# Fitting an antibody Fv to a rubredoxin-like domain

A surface that mixes nonpolar side chains with charges and exposed backbone poses a chemical problem: a binder must cover the greasy parts while compensating any polar group it takes away from water. Here that surface belongs to a bacterial rubredoxin-like domain-containing protein. Nothing below is measured; all structures and effects are predicted.

Target: MDNKFRCKVCGYNYGDYVWGEDGKTPSFEICPCCGTTFGHEDVTIEGIQKKRRDWISGGGKWFVEKERPSNWTMEKQLNEAGIEI

Starting Fv: VH: QVQLKESGPGLVQPSQTLSLTCTVSGFSLEDYPINWVRQATGRGLEWMGGVALLDYQSYNSALKSRLTITRDTSKSQVFLKMHSLQSEDTATYYCARIVFGSSPSEDEFDAWGQGTTVTVSS VL: DIQMTQSPASLSASLGETVTIECRASEDVRYLLAWYQQKPGKSPQLLIYNADNLFTGVPSRFSGSGSGTQYSLKINSLQSEDVASYFCQHRRNMIFTFGGGTKLELK

A model of the two together, with the target as the first chain:
């Protein structure tokens, strides 16, 4: 309920439902931060964790760089989303 | 190697139901969505619909009332059924793996079938 | 559904010229826009994804740009092999609507 707008992998606030209002209907939109397709890499907990590890090990690079906010850091985003590494 | 191939009847009569099969190889349907796209001669590409992981489906709203796309992952096949055919449904029908995701690679790029021509005659 | 309006519908240009094809969406597609090339009798081939990323093997004379609802494909220094139809496509929400296409011909 509380983070239905956030990417399950990187914590990016997409600004709209990523898995629908019910949390069960993938949007198949793409996270501009980590590049996760909602309904593909994030279907299982294991998939989420694997994609997150790969994204972090790659330096937290943005999939759509033009969408990266000024003063963005990976650490601040993960903390805001309540994601512990 | 990734391949997709469309098969089905080349000639159908108006008001009949079209049934097409897309057979894939080189990847698992459990990992990739498959879409159907058609093109009438000398016209543009029209996305029809697709079936994704966990059997989620999406459809072009103009076709949704008469179109059903399903799959059988154990047979590596995706199916298209479209009811109430008319002459404007005459087209080449493609199935395609359209890649969307974080890390496009040589093994995760778009792939299209060669297409199959369907003529709706009176 | 998001409507995709592509212009021009046809375009005639000389070798070595620069051409631009426009694509307008009825709603923000958030850079999730692709460009395809289709030669007669062939399946479409991906040129550009995410508005401005060249797909592997695509010549650097192709480039994409835009944001929001307005996107463009540019072909610098037109070559004879670039004679084809070109389509934009958005990729939001498992919906893959194409623009109406642009036929590119040599003068």
């Amino acid at each position: 309920m509380d983070n239905k707008f956030r990417c399950k992998v990187c914590g990016y606030n997409y600004g709209d439902y990523v898995w629908g209002e019910d949390g069960k209907t993938p949007s198949f939109e793409i996270c501009p931060c980590c590049g996760t397709t909602f309904g593909h890499e994030d279907v299982t907990i294991e998939g989420i964790q694997k994609k997150r590890r790969d994204w972090i090990s790659g330096g937290g690079k943005w999939f759509v760089e033009k969408e990266r906010p000024s003063n963005w850091t990976m650490e601040k985003q993960l903390n805001e989303a309540g994601i512990e590494i | 190697q990734v391949q997709l191939k469309e098969s089905g009847p080349g000639l159908v009569q108006p008001s009949q139901t079209l049934s097409l099969t897309c057979t894939v190889s080189g990847f698992s349907l459990e990992d990739y969505p498959i879409n159907w796209v058609r093109q009438a001669t000398g016209r543009g590409l029209e996305w029809m619909g697709g079936v994704a992981l966990l059997d989620y489906q999406s459809y072009n709203s103009a076709l949704k009332s008469r179109l059903t796309i399903t799959r059988d992952t154990s047979k590596s096949q995706v199916f298209l059924k479209m009811h109430s055919l008319q002459s404007e449904d005459t087209a080449t029908y493609y199935c395609a793996r359209i890649v969307f995701g974080s890390s496009p690679s040589e093994d995760e790029f778009d792939a299209w079938g060669q297409g199959t021509t369907v003529t709706v005659s009176s | 559904d998001i409507q995709m309006t592509q212009s021009p519908a046809s375009l005639s240009a000389s070798l070595g010229e620069t051409v631009t094809i426009e694509c307008r969406a009825s709603e923000d597609v958030r850079y999730l826009l692709a460009w395809y090339q289709q030669k007669p009798g062939k399946s479409p081939q991906l040129l550009i994804y995410n508005a401005d990323n060249l797909f592997t093997g695509v010549p650097s004379r192709f480039s994409g740009s835009g944001s929001g609802t307005q996107y463009s494909l540019k072909i610098n220094s037109l070559q004879s092999e670039d004679v084809a139809s070109y389509f934009c496509q958005h990729r939001r929400n498992m919906i893959f609507t194409f623009g109406g296409g642009t036929k590119l011909e040599l003068k």

Numbering is sequential along each chain. Binder residues carry VH or VL; all others belong to the target. Each round alters the parent, the best design so far.

## The VL loops and the target's charges

Round 1 puts tyrosine in place of VL Asp52, and the variant is predicted to bind tighter than the parent. In CDR-L2, a salt bridge to Lys66 gives way to packing against Val64 and Lys66, plausibly because a ring suits both valine and lysine's hydrocarbon stem. VL Tyr31 also gains contact with Pro32 and a hydrogen bond to the Ile30 backbone, while VH Phe100 moves from Thr37 to Ile30. The change is kept.

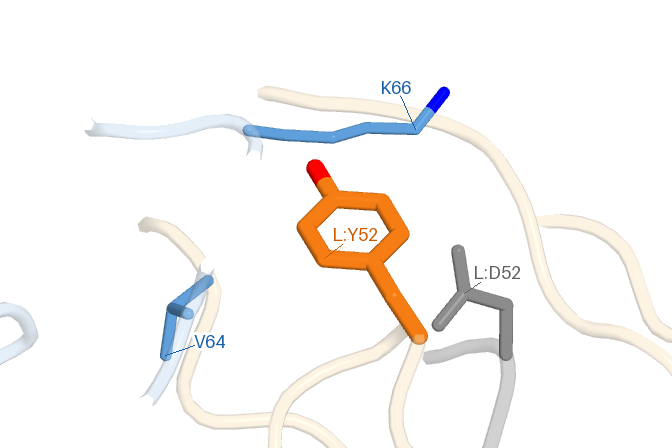
Tyrosine (orange) in place of VL Asp52 (gray), with target Val64 and Lys66 (blue). Throughout, dashed lines are the polar contacts of just the one model drawn; the text counts only contacts that most of the models share.

In round 2, the binder bearing methionine in place of VL Arg30 and tryptophan in place of VL Tyr31 is expected to stick far worse than the parent. In CDR-L1, methionine loses arginine's contact with Tyr14. Tryptophan keeps Val64 but gives up Pro32, Glu67 and the Ile30 hydrogen bond. Neither change is isolated, and both are dropped.

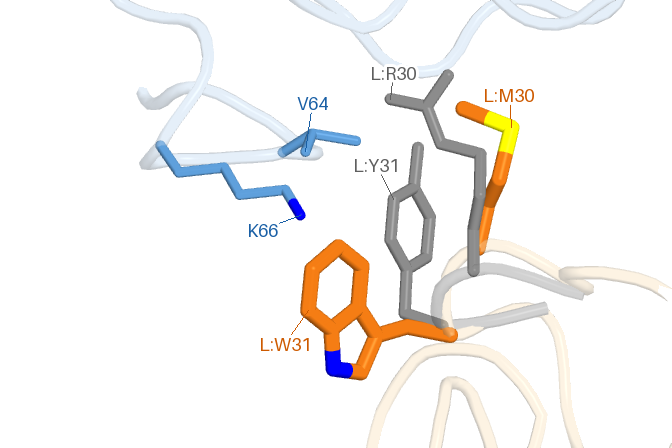
Methionine and tryptophan in place of VL Arg30 and VL Tyr31, with Val64 and Lys66, the parent overlaid on the new pose.

For round 3, our model estimates that asparagine in place of VL Arg92 greatly diminishes binding. This CDR-L3 arginine forms a salt bridge with Glu29, which a short, neutral amide cannot reproduce. That loss is a plausible cause, though the variant cannot be placed reliably on the target. Arginine stays.

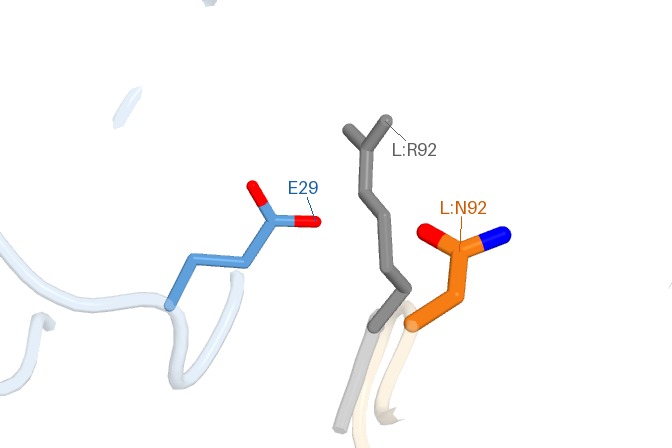
Asparagine in place of VL Arg92, overlaid on the parent's pose, with Glu29.

## Around Ile30 and His40

Round 4 tries glutamine in place of VH Phe100. Versus the parent, this variant is predicted to be much the weaker binder. The CDR-H3 ring rests against Ile30, a nonpolar pairing that an amide would presumably serve poorly. Again no dependable pose emerges, and the parent stands.

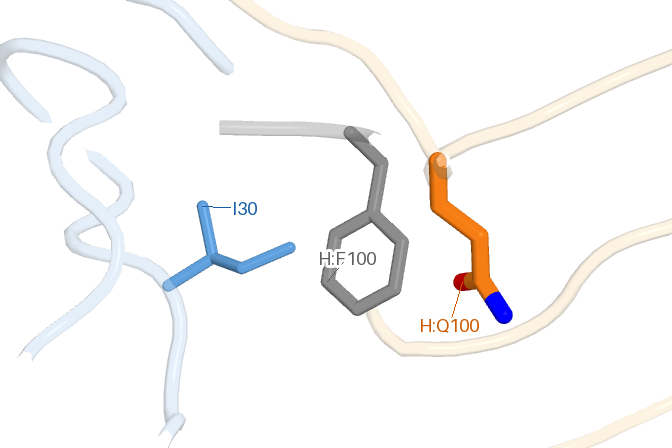
Glutamine in place of VH Phe100, with Ile30.

Round 5 combines lysine in place of VH Leu53 with tyrosine in place of VL Arg30, and modelled binding is weaker than the parent's. Where the CDR-H2 leucine only grazes Phe28 and Gly39, lysine meets Val43 and hydrogen-bonds to the His40 backbone. Tyrosine contacts Ile30 instead of Tyr14. The binder shifts, separating VH Phe100 from Ile30 and breaking the VL Tyr31 hydrogen bond. The pair is discarded.

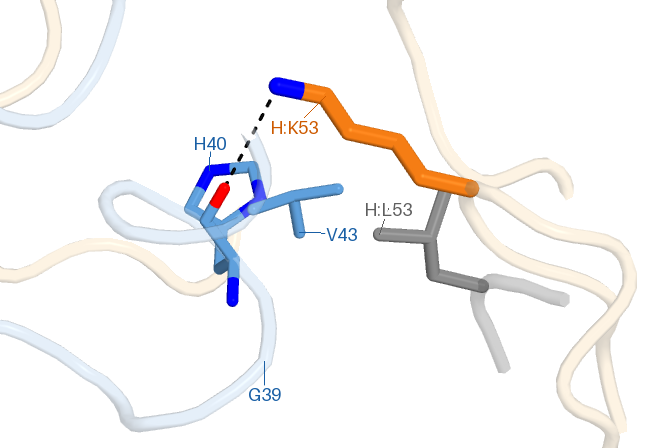
Lysine in place of VH Leu53, with Gly39, His40 and Val43.

In round 6, the binder bearing only tyrosine in place of VL Arg30 is expected to stick worse than the parent. Tyr14 is again exchanged for Ile30, the pose moves, and the same VH Phe100 contact and VL Tyr31 bond disappear. Tyrosine is therefore enough to cause trouble, perhaps by competing with Ile30's existing partners, and is not kept.

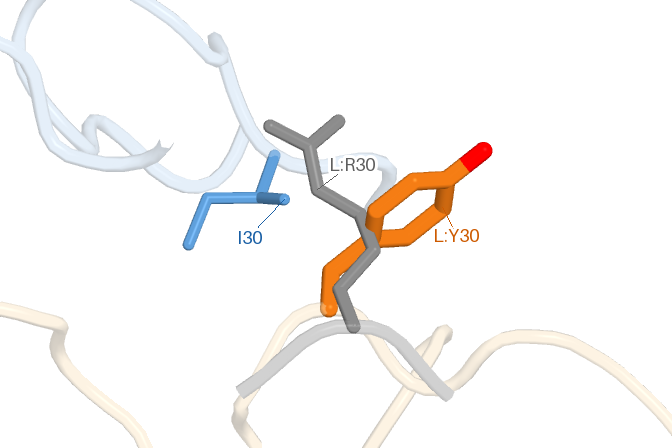
Tyrosine in place of VL Arg30, with Ile30, the parent overlaid on the new pose.

## CDR-H3 and the surrounding loops

For round 7, our model estimates that asparagine in place of VH Val99 boosts binding. Neither residue makes lasting contact with the target from this CDR-H3 position, so the contacts do not explain the gain. The variant becomes the parent.

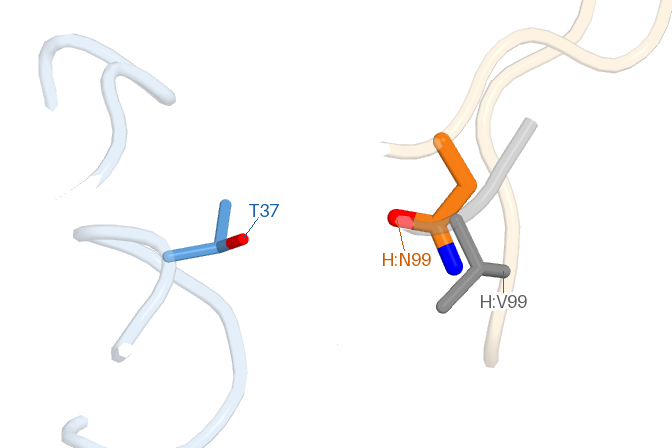
Asparagine in place of VH Val99, with Thr37.

Round 8 brings tyrosine in place of VH Leu54 and glycine in place of VL Tyr31, giving a predicted binder far weaker than the parent. The new CDR-H2 ring settles against Val43, which leucine only brushes. Glycine, however, forfeits the Ile30 hydrogen bond and packing with Ile30, Pro32, Val64 and Glu67, and the binder repositions. That loss seems the likelier cause, although the changes are not separated. Both are dropped.

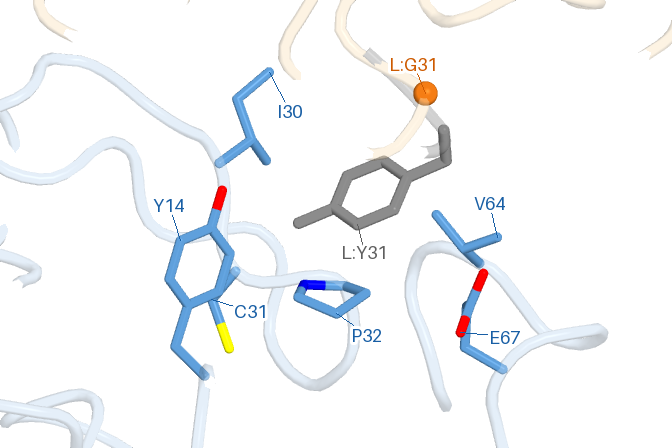
Glycine in place of VL Tyr31, with Ile30, Pro32, Val64 and Glu67.

## The surfaces around Phe28 and Val64

Round 9 puts proline in place of VL Met94, and the variant is computed to bind more weakly than the parent. Methionine reaches from CDR-L3 to Phe28, while proline holds no steady contact, probably lacking the reach. A new backbone hydrogen bond between VH Ser102 and Gly35 does not compensate, so methionine remains.

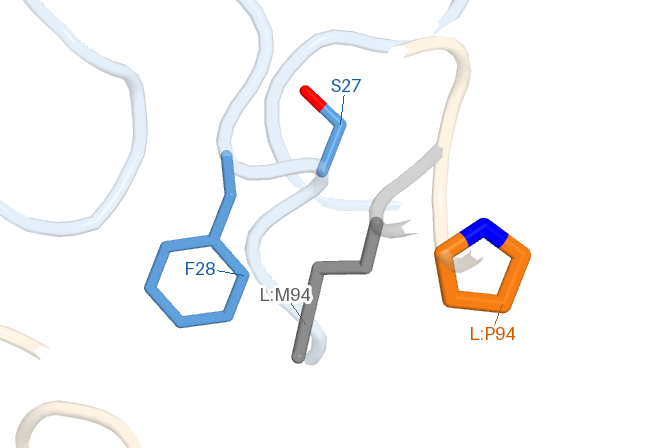
Proline in place of VL Met94, with Ser27 and Phe28.

In round 10, the binder bearing glycine in place of VH Tyr56 is expected to stick far worse than the parent. This CDR-H2 tyrosine lies against Pro26 and Phe28 and hydrogen-bonds to the Lys24 backbone. Glycine does neither job, apparently leaving those rings less well covered. Tyrosine stays.

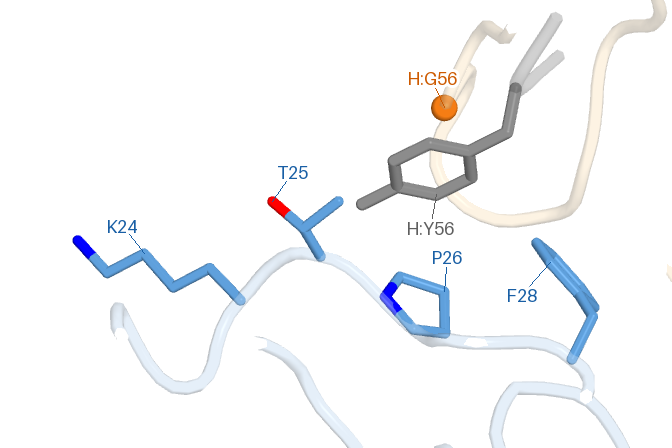
Glycine in place of VH Tyr56, with Lys24, Pro26 and Phe28.

For round 11, our model estimates that isoleucine in place of VL Tyr31 diminishes binding. Isoleucine retains only Val64, and its side chain cannot hydrogen-bond to Ile30. VL Tyr52 also loses its packing against Val64 and Lys66. Nonpolar bulk alone appears insufficient here, and the parent stands.

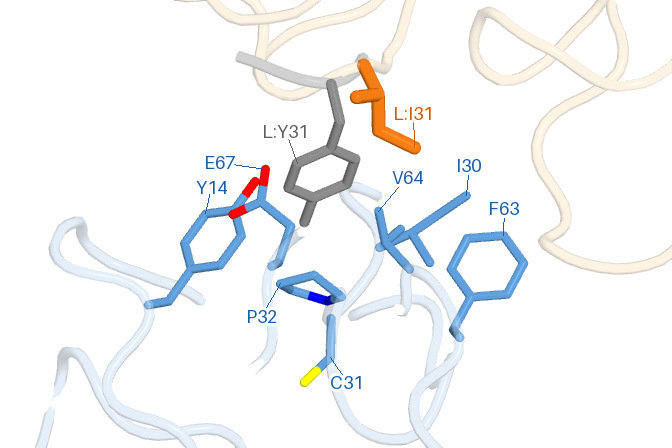
Isoleucine in place of VL Tyr31, with Ile30, Pro32, Val64 and Glu67.

Round 12 pairs isoleucine in place of VH Pro33 with glycine in place of VH Leu53. Versus the parent, this is predicted to be the stronger binder. Isoleucine reaches Phe28 from CDR-H1, where proline has no stable contact. Glycine gives up leucine's packing with Phe28 and His40, merely skimming the former, while VL Met94 gains a backbone hydrogen bond with Ser27. Covering Phe28 from another loop may improve the fit, but the credit belongs to the pair, and both carry forward.

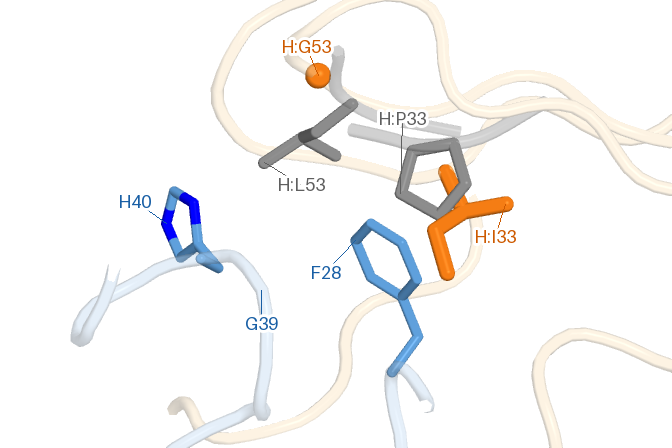
Isoleucine and glycine in place of VH Pro33 and VH Leu53, with Phe28, Gly39 and His40.

## CDR-L3 and CDR-H3 along the target's strands

Round 13 puts isoleucine in place of VL Arg91, and modelled binding is weaker than the parent's. Arginine only brushes Glu29, whereas isoleucine presses against Ile30. Yet the binder shifts: VH Ile33 and VH Ala52 leave Phe28 for His40, and VH Tyr56 loses its Lys24 bond. These losses may outweigh the local gain, and the change is dropped.

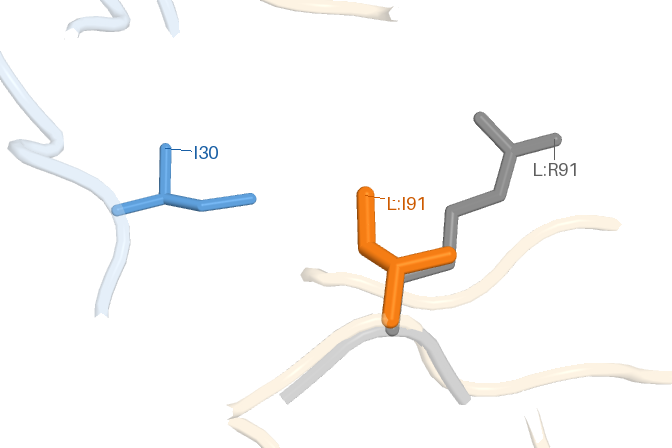
Isoleucine in place of VL Arg91, with Ile30, the parent overlaid on the new pose.

In round 14, the binder bearing arginine in place of VH Ser103 and tyrosine in place of VL Arg30 is expected to stick far worse than the parent. The serine scarcely meets Phe63, while VL Arg30 lies against Tyr14 and hydrogen-bonds to its backbone. The variant has no trustworthy pose and is discarded. Round 6 casts suspicion on tyrosine, but the new arginine's share is unknown.

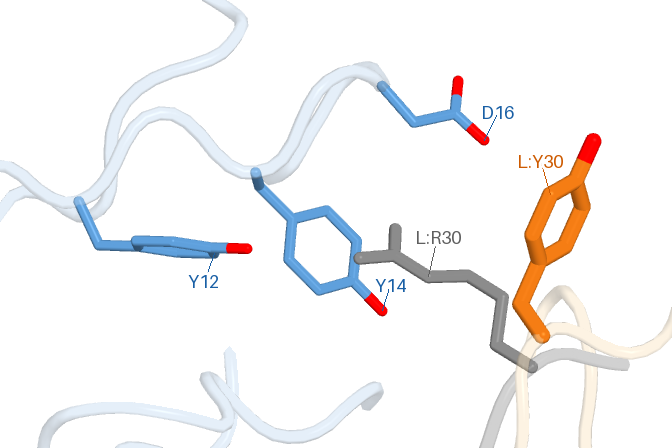
Tyrosine in place of VL Arg30, overlaid on the parent's pose, with Tyr12, Tyr14 and Asp16.

For round 15, our model estimates that glycine in place of VH Ser102, together with arginine in place of VL Asn93, boosts binding. Serine's glancing contacts with Gly35, Glu41 and Phe63 give way to a backbone-to-backbone hydrogen bond with Gly35, perhaps helped by glycine's conformational freedom. Arginine preserves the bond from its own backbone to Glu29 and adds positive charge near that acid. Both are kept, their separate contributions unresolved.

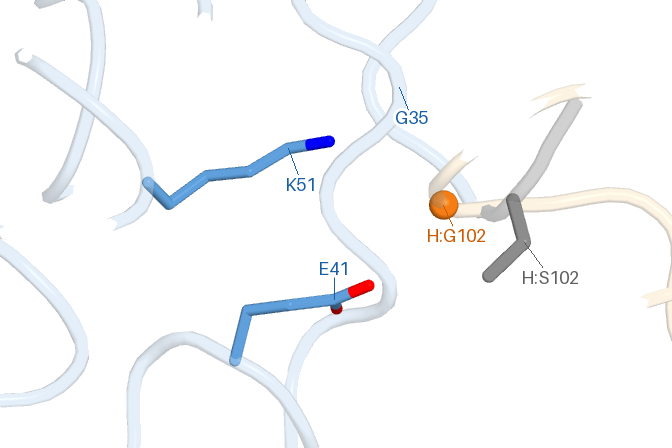
Glycine in place of VH Ser102, with Gly35, Glu41 and Lys51.

## The contacts at Lys66 and Ile30

Round 16 restores valine in place of VH Asn99 and aspartate in place of VL Tyr52. Versus the parent, the variant is predicted to be a far weaker binder. Valine loses asparagine's faint contact with Thr37. Aspartate regains the Lys66 salt bridge at the cost of packing against Val64 and Lys66, and VL Asn53 loses its hydrogen bond to the Phe63 backbone. Neither reversal is kept.

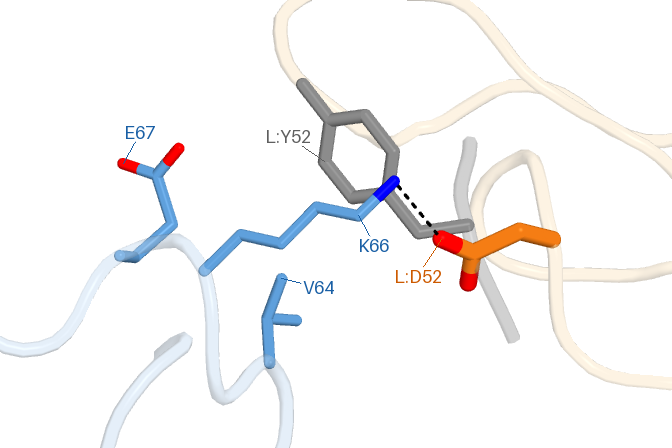
Aspartate in place of VL Tyr52, with Val64, Lys66 and Glu67.

Round 17 retries isoleucine in place of VL Arg91, and variant and parent are computed to bind about the same. Arginine now contacts Ile30 and hydrogen-bonds to the Phe28 backbone, while isoleucine hardly reaches Ile30, so the contacts do not explain the tie. The parent stays. Comparison with round 13 suggests that a change's cost depends on the surrounding sequence.

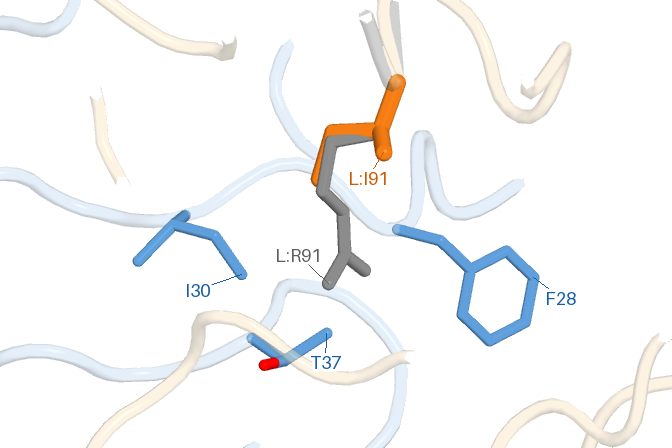
Isoleucine in place of VL Arg91, with Phe28, Ile30 and Thr37.

In round 18, the binder bearing only aspartate in place of VL Tyr52 is expected to stick far worse than the parent. Aspartate packs against Lys66 and pairs with its charge, but misses Val64, and the VL Asn53 bond to Phe63 disappears again. As in round 1, aromatic coverage seems worth more here than a salt bridge. Tyrosine remains.

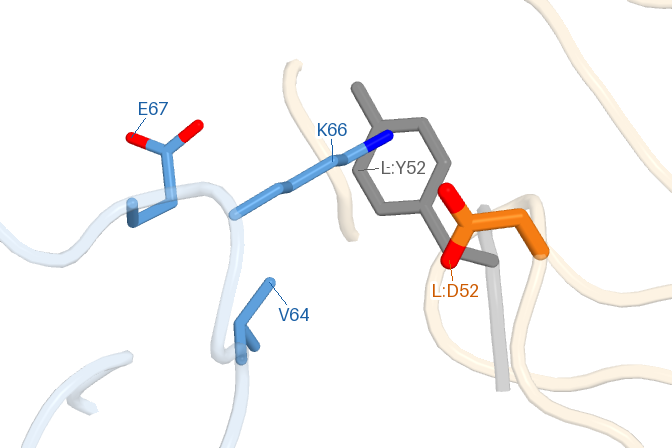
Aspartate in place of VL Tyr52 as a single change, with Val64, Lys66 and Glu67.

## The whole interface

The best design comes from round 15 and is predicted to bind far better than the start, with a confidently modelled interface. Its new residues are VH Ile33, VH Gly53, VH Asn99, VH Gly102, VL Tyr52 and VL Arg93.

Final Fv: VH: QVQLKESGPGLVQPSQTLSLTCTVSGFSLEDYIINWVRQATGRGLEWMGGVAGLDYQSYNSALKSRLTITRDTSKSQVFLKMHSLQSEDTATYYCARINFGGSPSEDEFDAWGQGTTVTVSS VL: DIQMTQSPASLSASLGETVTIECRASEDVRYLLAWYQQKPGKSPQLLIYNAYNLFTGVPSRFSGSGSGTQYSLKINSLQSEDVASYFCQHRRRMIFTFGGGTKLELK

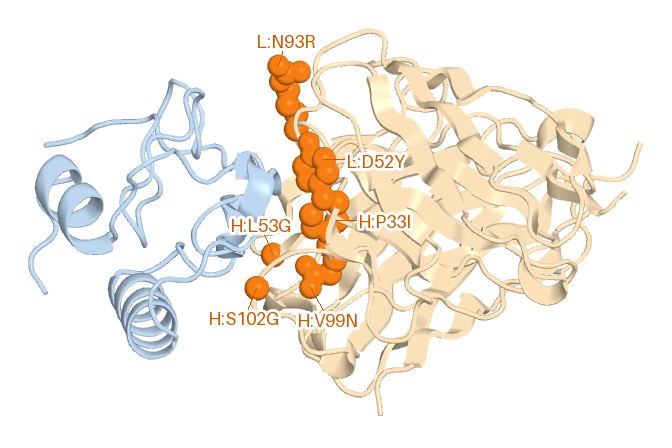
The final complex, with the target pale blue, the binder pale orange and side chains that differ from the start as orange spheres.

The predictions favor aromatic side chains over this target's nonpolar patches: VH Phe100 on Ile30, VL Tyr52 across Val64 and Lys66, and VL Tyr31 and VH Tyr56, which combine packing with hydrogen bonds to the target's backbone. They also favor the long nonpolar reach of VL Met94 toward Phe28, the positive charge of VL Arg92 beside Glu29 and Asp16, and VL Arg30 against Tyr14. VH Ile33 with VH Gly53, and VH Gly102 with VL Arg93, are supported only as pairs, while VH Asn99 helps for no evident reason.

They disfavor stripping away those rings, neutralizing VL Arg92, trading the ring at VL Tyr52 for a salt bridge, and adding contacts at Ile30 that pull other loops off their partners.